User: The target is an archaeal transcription regulator with an AsnC/Lrp ligand binding domain: MRRLELMELSGSVKAVLHLFVESGKLEDVCERLAKLPQTLDVYEVTGEYDIIAIIAVSSVEELRKFTSKVLPSVEGVKSSVTSVILHTHKRNGVETWE

The starting binder is this nanobody: QVQLQESGGGLVQAGGSLRLSCAASGSTFNIVWMGWYRQAPGKEREQVAGIFINGRTYYADSVKGRFTISRDNDTVYLQMNSLKPEDTAVYYCAALVNDYSRRGDLRFYWGQGTQVTVSS

A model of the two together, with the target as the first chain:
């Protein structure tokens, strides 16, 4: 049973953005990210990064376009790291099959 | 740096099959996705199929049920069955690589392409 249930079909790709921002730009960057249609979540965080955001796009090609065109257009970002979400095990307290 | 080398293209009659291969070399340990794009004359390059490092796959609607992507280590294969003249294109292997440096972002690498021609 478990061997046969691993076939997953997904039309979407999700990724975690980790952003460092220029001094004084945190609110502006968060607002810009929150208005992007690809953005699911935007968090101001402590630690190594200033912002963590979750994005979803329809394909790897759309992820490529997002990281090469959309994200660089956000003024105030010093640097970013994008981590592709390979599988979602639990979301909002609920286990998932993603 | 990642280098991609495609093989397996050629001329085939409609209804026939081809198997494309793409071997990745270089700094391959951070590859998180490999896949295939194609470009026909006068058309934009389009994603055909892809496979993530965890085995999750994607297929364009135009090839579902006819094409199968698979992976063995740093080599990806595209089995193309029931080929149609509209599948005629240059097929490009691609790889998506995580760069974990502070300047790092996803890096996208391309092969040089292999021609697939399907005659009626």
């Amino acid at each position: 049973m478990r061997r046969l249930e691993l076939m997953e079909l997904s039309g979407s790709v999700k990724a975690v953005l980790h952003l460092f921002v220029e001094s004084g730009k945190l609110e502006d960057v968060c607002e810009r990210l929150a208005k992007l249609p690809q953005t699911l979540d935007v968090y101001e965080v402590t630690g190594e990064y200033d912002i963590i955001a979750i994005i979803a796009v329809s394909s790897v090609e759309e992820l490529r376009k997002f990281t090469s065109k959309v994200l660089p257009s956000v003024e105030g970002v010093k640097s970013s790291v994008t981590s592709v979400i390979l599988h979602t095990h639990k979301r909002n307290g609920v286990e998932t099959w993603e | 740096q990642v280098q991609l080398q495609e093989s397996g293209g050629g001329l085939v009659q409609a209804g026939g099959s081809l198997r494309l291969s793409c071997a990745a070399s270089g700094s391959t340990f951070n590859i998180v996705w490999m896949g295939w794009y194609r470009q026909a004359p006068g058309k934009e390059r389009e994603q055909v199929a892809g496979i993530f490092i965890n085995g999750r796959t994607y297929y364009a609607d135009s090839v579902k049920g006819r094409f199968t992507i698979s992976r063995d280590n740093d080599t990806v294969y595209l089995q193309m069955n029931s080929l149609k003249p509209e599948d005629t294109a240059v097929y490009y292997c691609a790889a998506l690589v995580n760069d974990y440096s502070r300047r790092g972002d996803l890096r996208f690498y391309w092969g040089q392409g292999t021609q697939v021609t399907v005659s009626s």

Where do they meet?

Expert: On a largely hydrophobic patch, where the target's helical V60 and L63 lie beside strand residues V13, T82 and V84 and loop residue L86. Binder W33, F52, I53, L106 and F108 cover it, while binder Y37 and Q47 hydrogen-bond to target E61, and binder N54 to the backbone of target L86. Numbering is sequential along each chain and follows no antibody scheme. All structures and binding outcomes here are computed, not measured.

User: Call the best design so far the reference. What does the binder swap L96I do to it?

Expert: It is predicted to weaken binding. L96, in CDR3, only grazes target V60, L63 and V84. Isoleucine branches closer to the backbone and may fit less well, but the mutant has no reliable pose to confirm that.

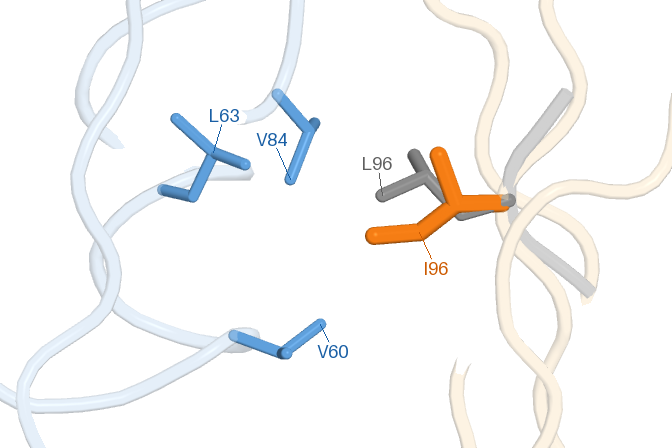
L96I beside target V60, L63 and V84, with the old side chain gray, the new one orange and target residues blue. Here and below, any dashes link polar atoms that lie close in one sampled model; the text counts only contacts that most of the models share.

User: What about F52L?

Expert: Weaker binding is predicted. In CDR2, F52 rests against target V13, V60, V84 and L86. The mutant's placement is uncertain, but leucine probably cannot span that surface as the ring does.

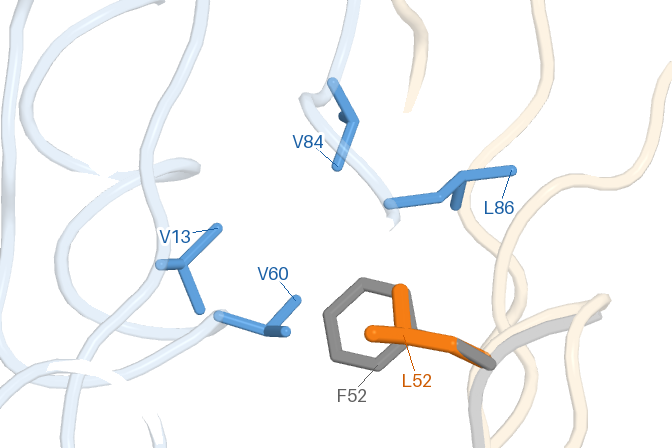
F52L with target V13, V60, V84 and L86.

User: And F108S?

Expert: This swap is predicted to weaken binding. F108, in CDR3, lies against target V60 and R64. Small, polar serine would presumably leave that part of the helix uncovered, though its contacts are unresolved.

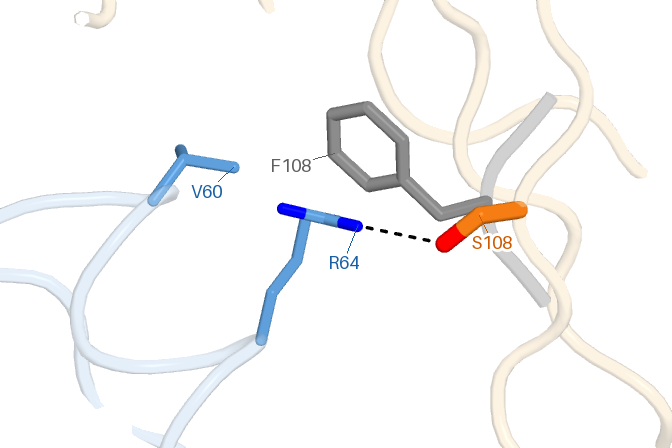
F108S with target V60 and R64.

User: How does D105N fare?

Expert: Predicted binding is about the same, so the reference stays. D105, in CDR3, brushes target S80, and asparagine brushes S80, V81 and T82. The similar shape appears to suffice here without the negative charge.

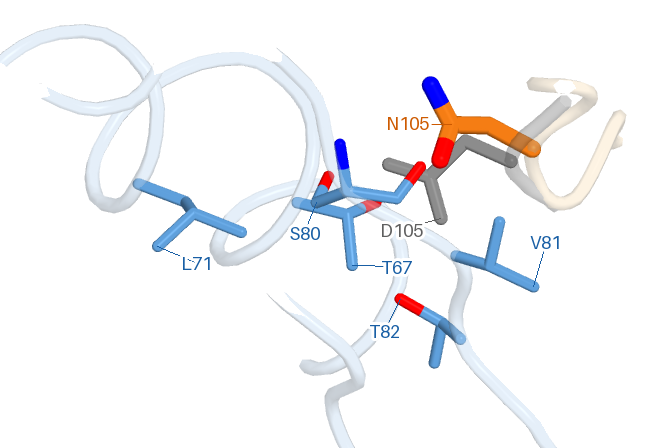
D105N near target S80, V81 and T82.

User: What if L96I comes with D105P?

Expert: Together they are predicted to weaken binding. Both original residues touch the target only lightly, and the mutant has no dependable pose. Proline could distort CDR3, but L96I is already unfavorable alone, so proline's share is unknown.

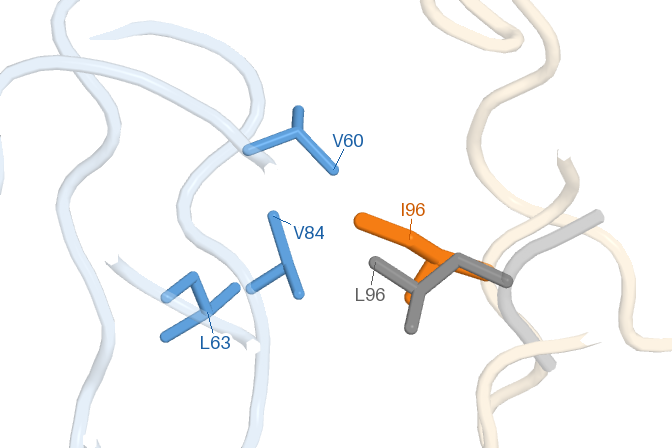
The L96I swap of this pair, with target V60, L63 and V84.

User: And D105L alone?

Expert: The prediction is weaker binding. Leucine's contacts cannot be assigned, but since asparagine is tolerated, this spot beside target S80 may prefer a side chain that can hydrogen-bond.

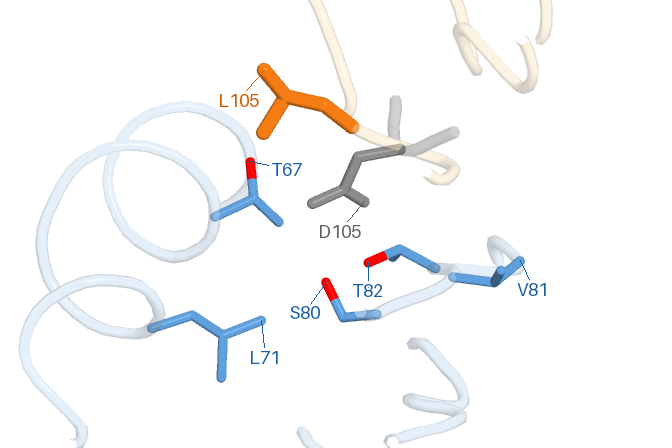
D105L near target S80, V81 and T82.

User: What about F52Y with L106H?

Expert: The pair is predicted to weaken binding. Binder F52 and L106 both lean on target V84, and L106 also meets target L63 and T82. Each swap puts a polar group on mostly oily surface, a plausible cost, but the mutant's pose is unclear and neither swap can be singled out.

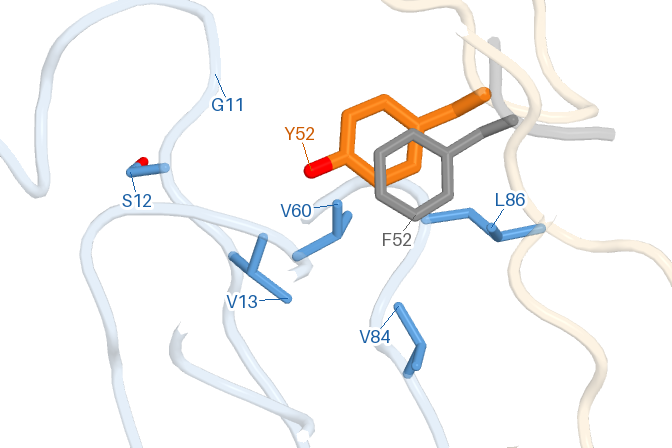
F52Y with target V13, V60, V84 and L86.

User: And L96R with L106Q?

Expert: Binding is predicted to weaken. Both binder leucines face target L63 and V84, which offer little to a buried charge or amide. That is an inference from the reference, since the mutant cannot be placed reliably.

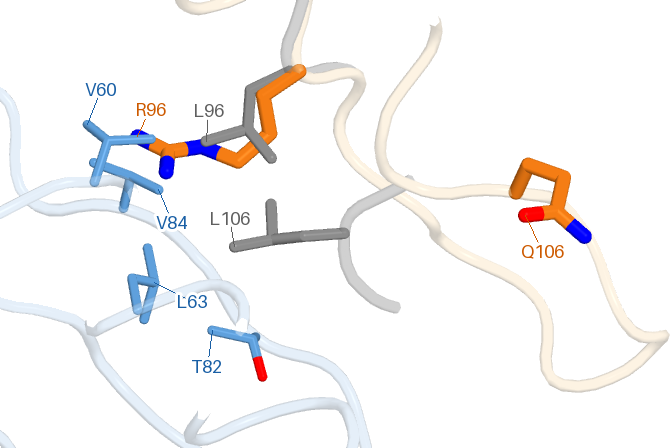
L96R and L106Q laid onto the earlier pose, with target V60, L63, T82 and V84.

User: What do F52R and R56N do together?

Expert: They are predicted to weaken binding. Binder F52 sits on the hydrophobic patch, whereas R56 only skims target S10, S12, V13, I85 and L86. Losing the ring could be the cause, as with F52L, but the swaps are not separated and no clear pose emerges.

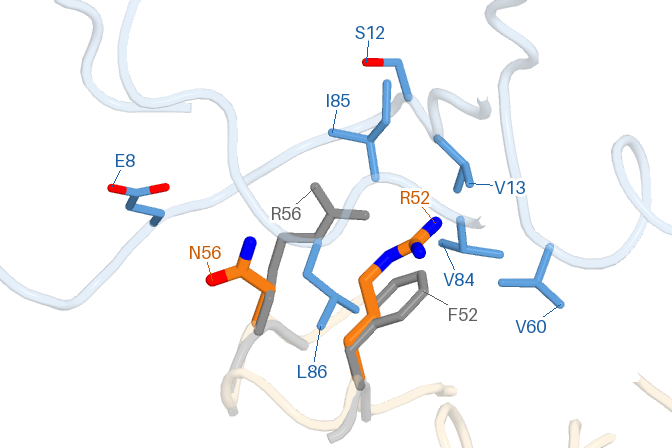
F52R and R56N laid onto the earlier pose, with target S12, V13, V60, V84 and L86.

User: How about L96G with S101N?

Expert: This mutant is predicted to bind more weakly, and its position is uncertain. Glycine removes the side chain near target V60, L63 and V84 and may loosen CDR3. Binder S101 has no lasting contact, though its swap could still contribute.

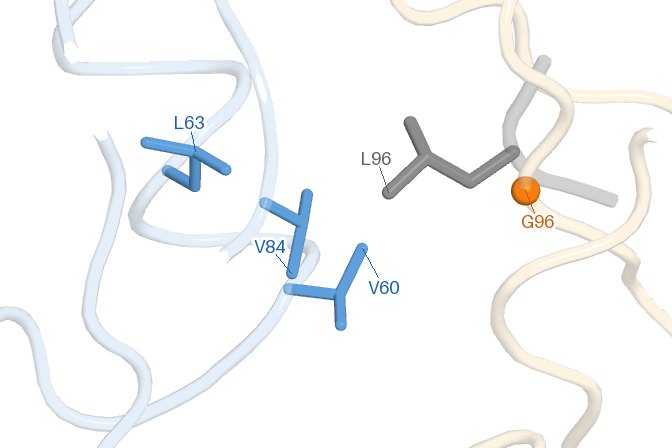
L96G with target V60, L63 and V84.

User: And R56K?

Expert: It leaves predicted binding essentially unchanged and is not kept. Lysine preserves the positive charge but grazes only target L86, suggesting that arginine's other light contacts matter little in this reference.

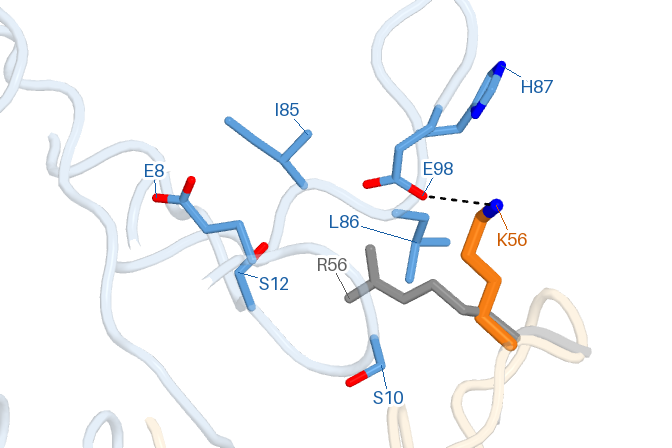
R56K near target S10, S12, I85 and L86.

User: What about W33F with R56V?

Expert: These swaps are predicted to weaken binding. W33, in CDR1, rests on target V60, and phenylalanine offers a smaller ring. Valine lacks the reach and charge that arginine and lysine share. Either loss could matter, and there is no trustworthy pose to consult.

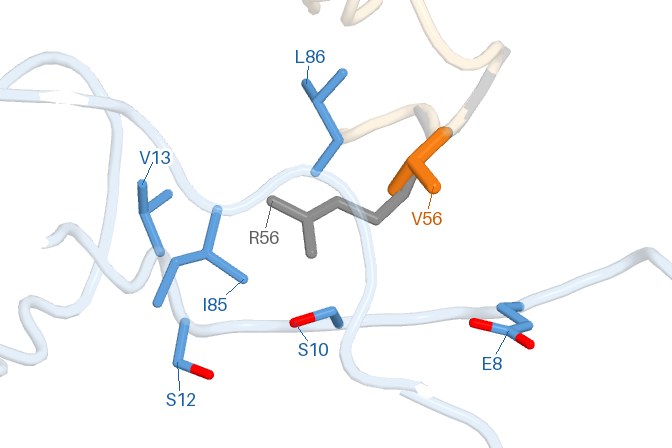
R56V laid onto the earlier pose, with target S10, S12, V13, I85 and L86.

User: And D105V?

Expert: Valine is predicted to weaken binding. Its contacts are undetermined, but like leucine it is nonpolar, which fits a preference for a small polar residue near target S80.

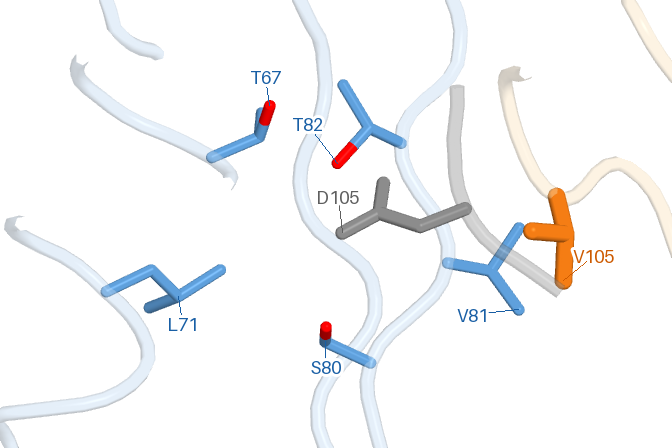
D105V near target S80, V81 and T82.

User: What does R102L do?

Expert: It is predicted to strengthen binding, and this mutant becomes the reference. Neither residue at this CDR3 position touches the target consistently, so direct contacts do not explain the gain. Binder V32 now meets target V84, perhaps through a shift in the loops.

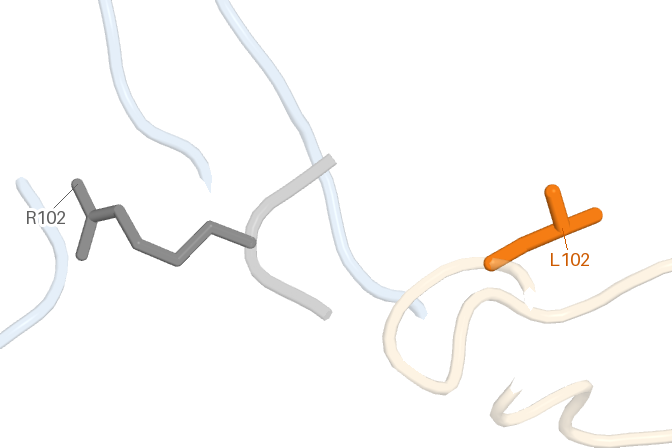
R102L with the old binder laid onto the new pose and no target residue close enough to draw.

User: And G104I on top of that?

Expert: It is predicted to strengthen binding greatly, and joins R102L in the reference. Glycine only brushes target V81, while isoleucine nestles against the target's helical L71 and P72, probably burying more hydrophobic surface. Elsewhere, binder Y58 meets target G11, binder Y100 meets target V81, and binder R103 hydrogen-bonds to the backbone of target V77. Binder V32 loses its contact with target V84.

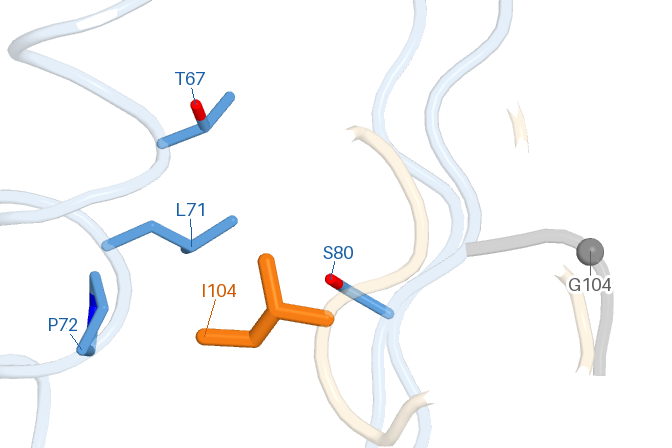
G104I with the old binder laid onto the new pose, near target T67, L71, P72 and S80.

User: What about adding L96M and R107H?

Expert: Stronger binding is predicted, and both swaps enter the reference. Where leucine grazes target L63 and V84, the longer, flexible methionine settles against them. Binder position 107 makes no stable contact before or after, and binder Y100 loses its packing against target V81. Methionine offers the visible explanation, but neither swap is tested alone.

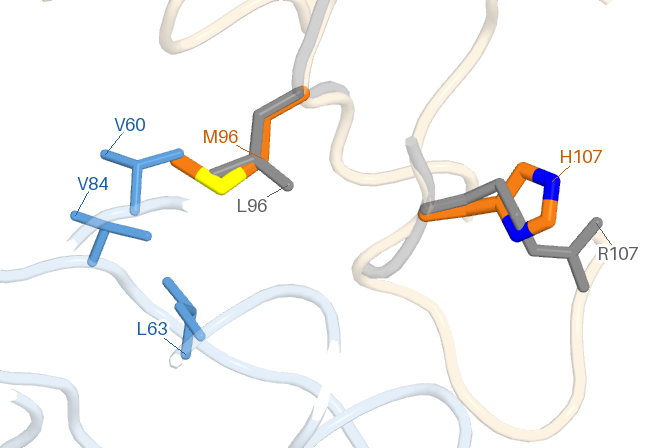
L96M and R107H, with target V60, L63 and V84.

User: How does D105R fare?

Expert: It is predicted to weaken binding sharply. In the current reference, D105 pairs backbone to backbone with target S80, lies against V81 and hydrogen-bonds to the backbone of T82. Arginine keeps the first two but loses the T82 bond, which a short acceptor seems better suited to make. Binder L106 also loses its hold on target V84.

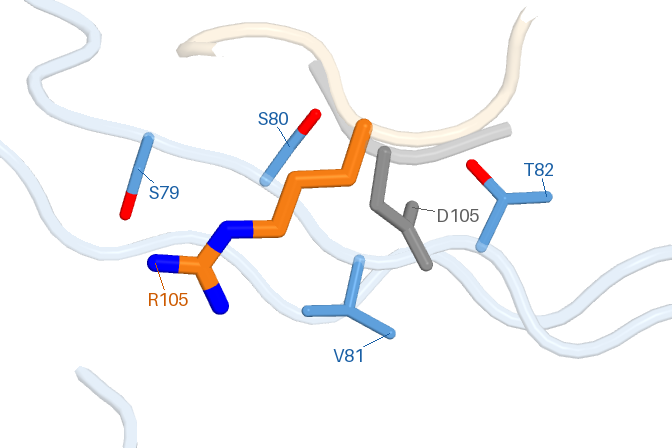
D105R with target S79, S80, V81 and T82.

User: And L106F?

Expert: Much weaker binding is predicted. Both side chains contact target L63, T67, T82 and V84, so their partners alone do not explain it. Binder M96 gains target V60 while binder I104 loses target P72, suggesting that the bulkier ring displaces CDR3.

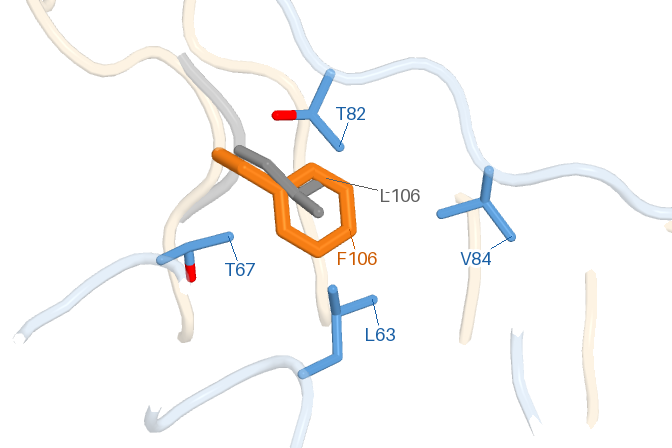
L106F with target L63, T67, T82 and V84.

User: What about I53V with D105Y?

Expert: The combination is predicted to weaken binding greatly. Valine keeps isoleucine's contact with target L86. Tyrosine stays against target S80 and V81 but, like arginine, drops the T82 hydrogen bond. Binder N98 also loses its bond to target T82, and binder I104 its packing against target P72. This points toward D105Y, though I53V cannot be cleared.

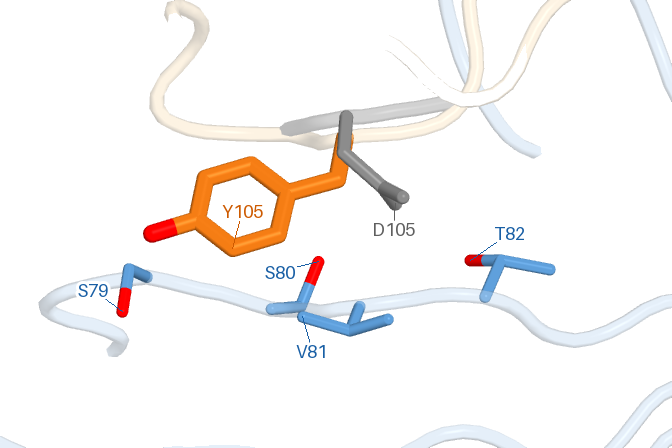
D105Y with target S79, S80, V81 and T82.

User: Which design is best overall?

Expert: The one carrying L96M, R102L, G104I and R107H: QVQLQESGGGLVQAGGSLRLSCAASGSTFNIVWMGWYRQAPGKEREQVAGIFINGRTYYADSVKGRFTISRDNDTVYLQMNSLKPEDTAVYYCAAMVNDYSLRIDLHFYWGQGTQVTVSS

It is predicted to bind far more strongly than the start, with a confidently modelled interface.

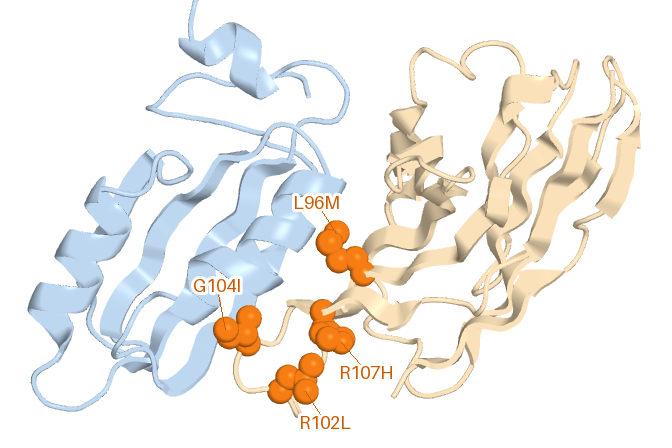
The final complex, with the target pale blue, the binder pale orange and the side chains changed by L96M, R102L, G104I and R107H as orange spheres.

User: So what does this target want from a binder?

Expert: The predictions favor closely fitted hydrophobic cover. That means aromatic rings at binder 52 and 108 around target V60, leucine at 106 against target L63 and V84, and isoleucine at 104 reaching target L71 and P72. They also favor binder L102, for unclear reasons, and M96 together with H107. Binder W33 and I53 complete the cover, though neither is tested alone.

Hydrogen bonds line this patch. Binder Y37 and Q47 hold target E61, while binder N98, R103 and D105 engage the target backbone between V77 and T82. Position 105 appears to need a short polar side chain such as aspartate.

The predictions argue against shrinking binder F52 or F108, enlarging L106 to phenylalanine, putting isoleucine at 96, or making 105 nonpolar or bulky. Less directly, the paired swaps suggest keeping polar and charged groups out of binder positions 52, 96 and 106.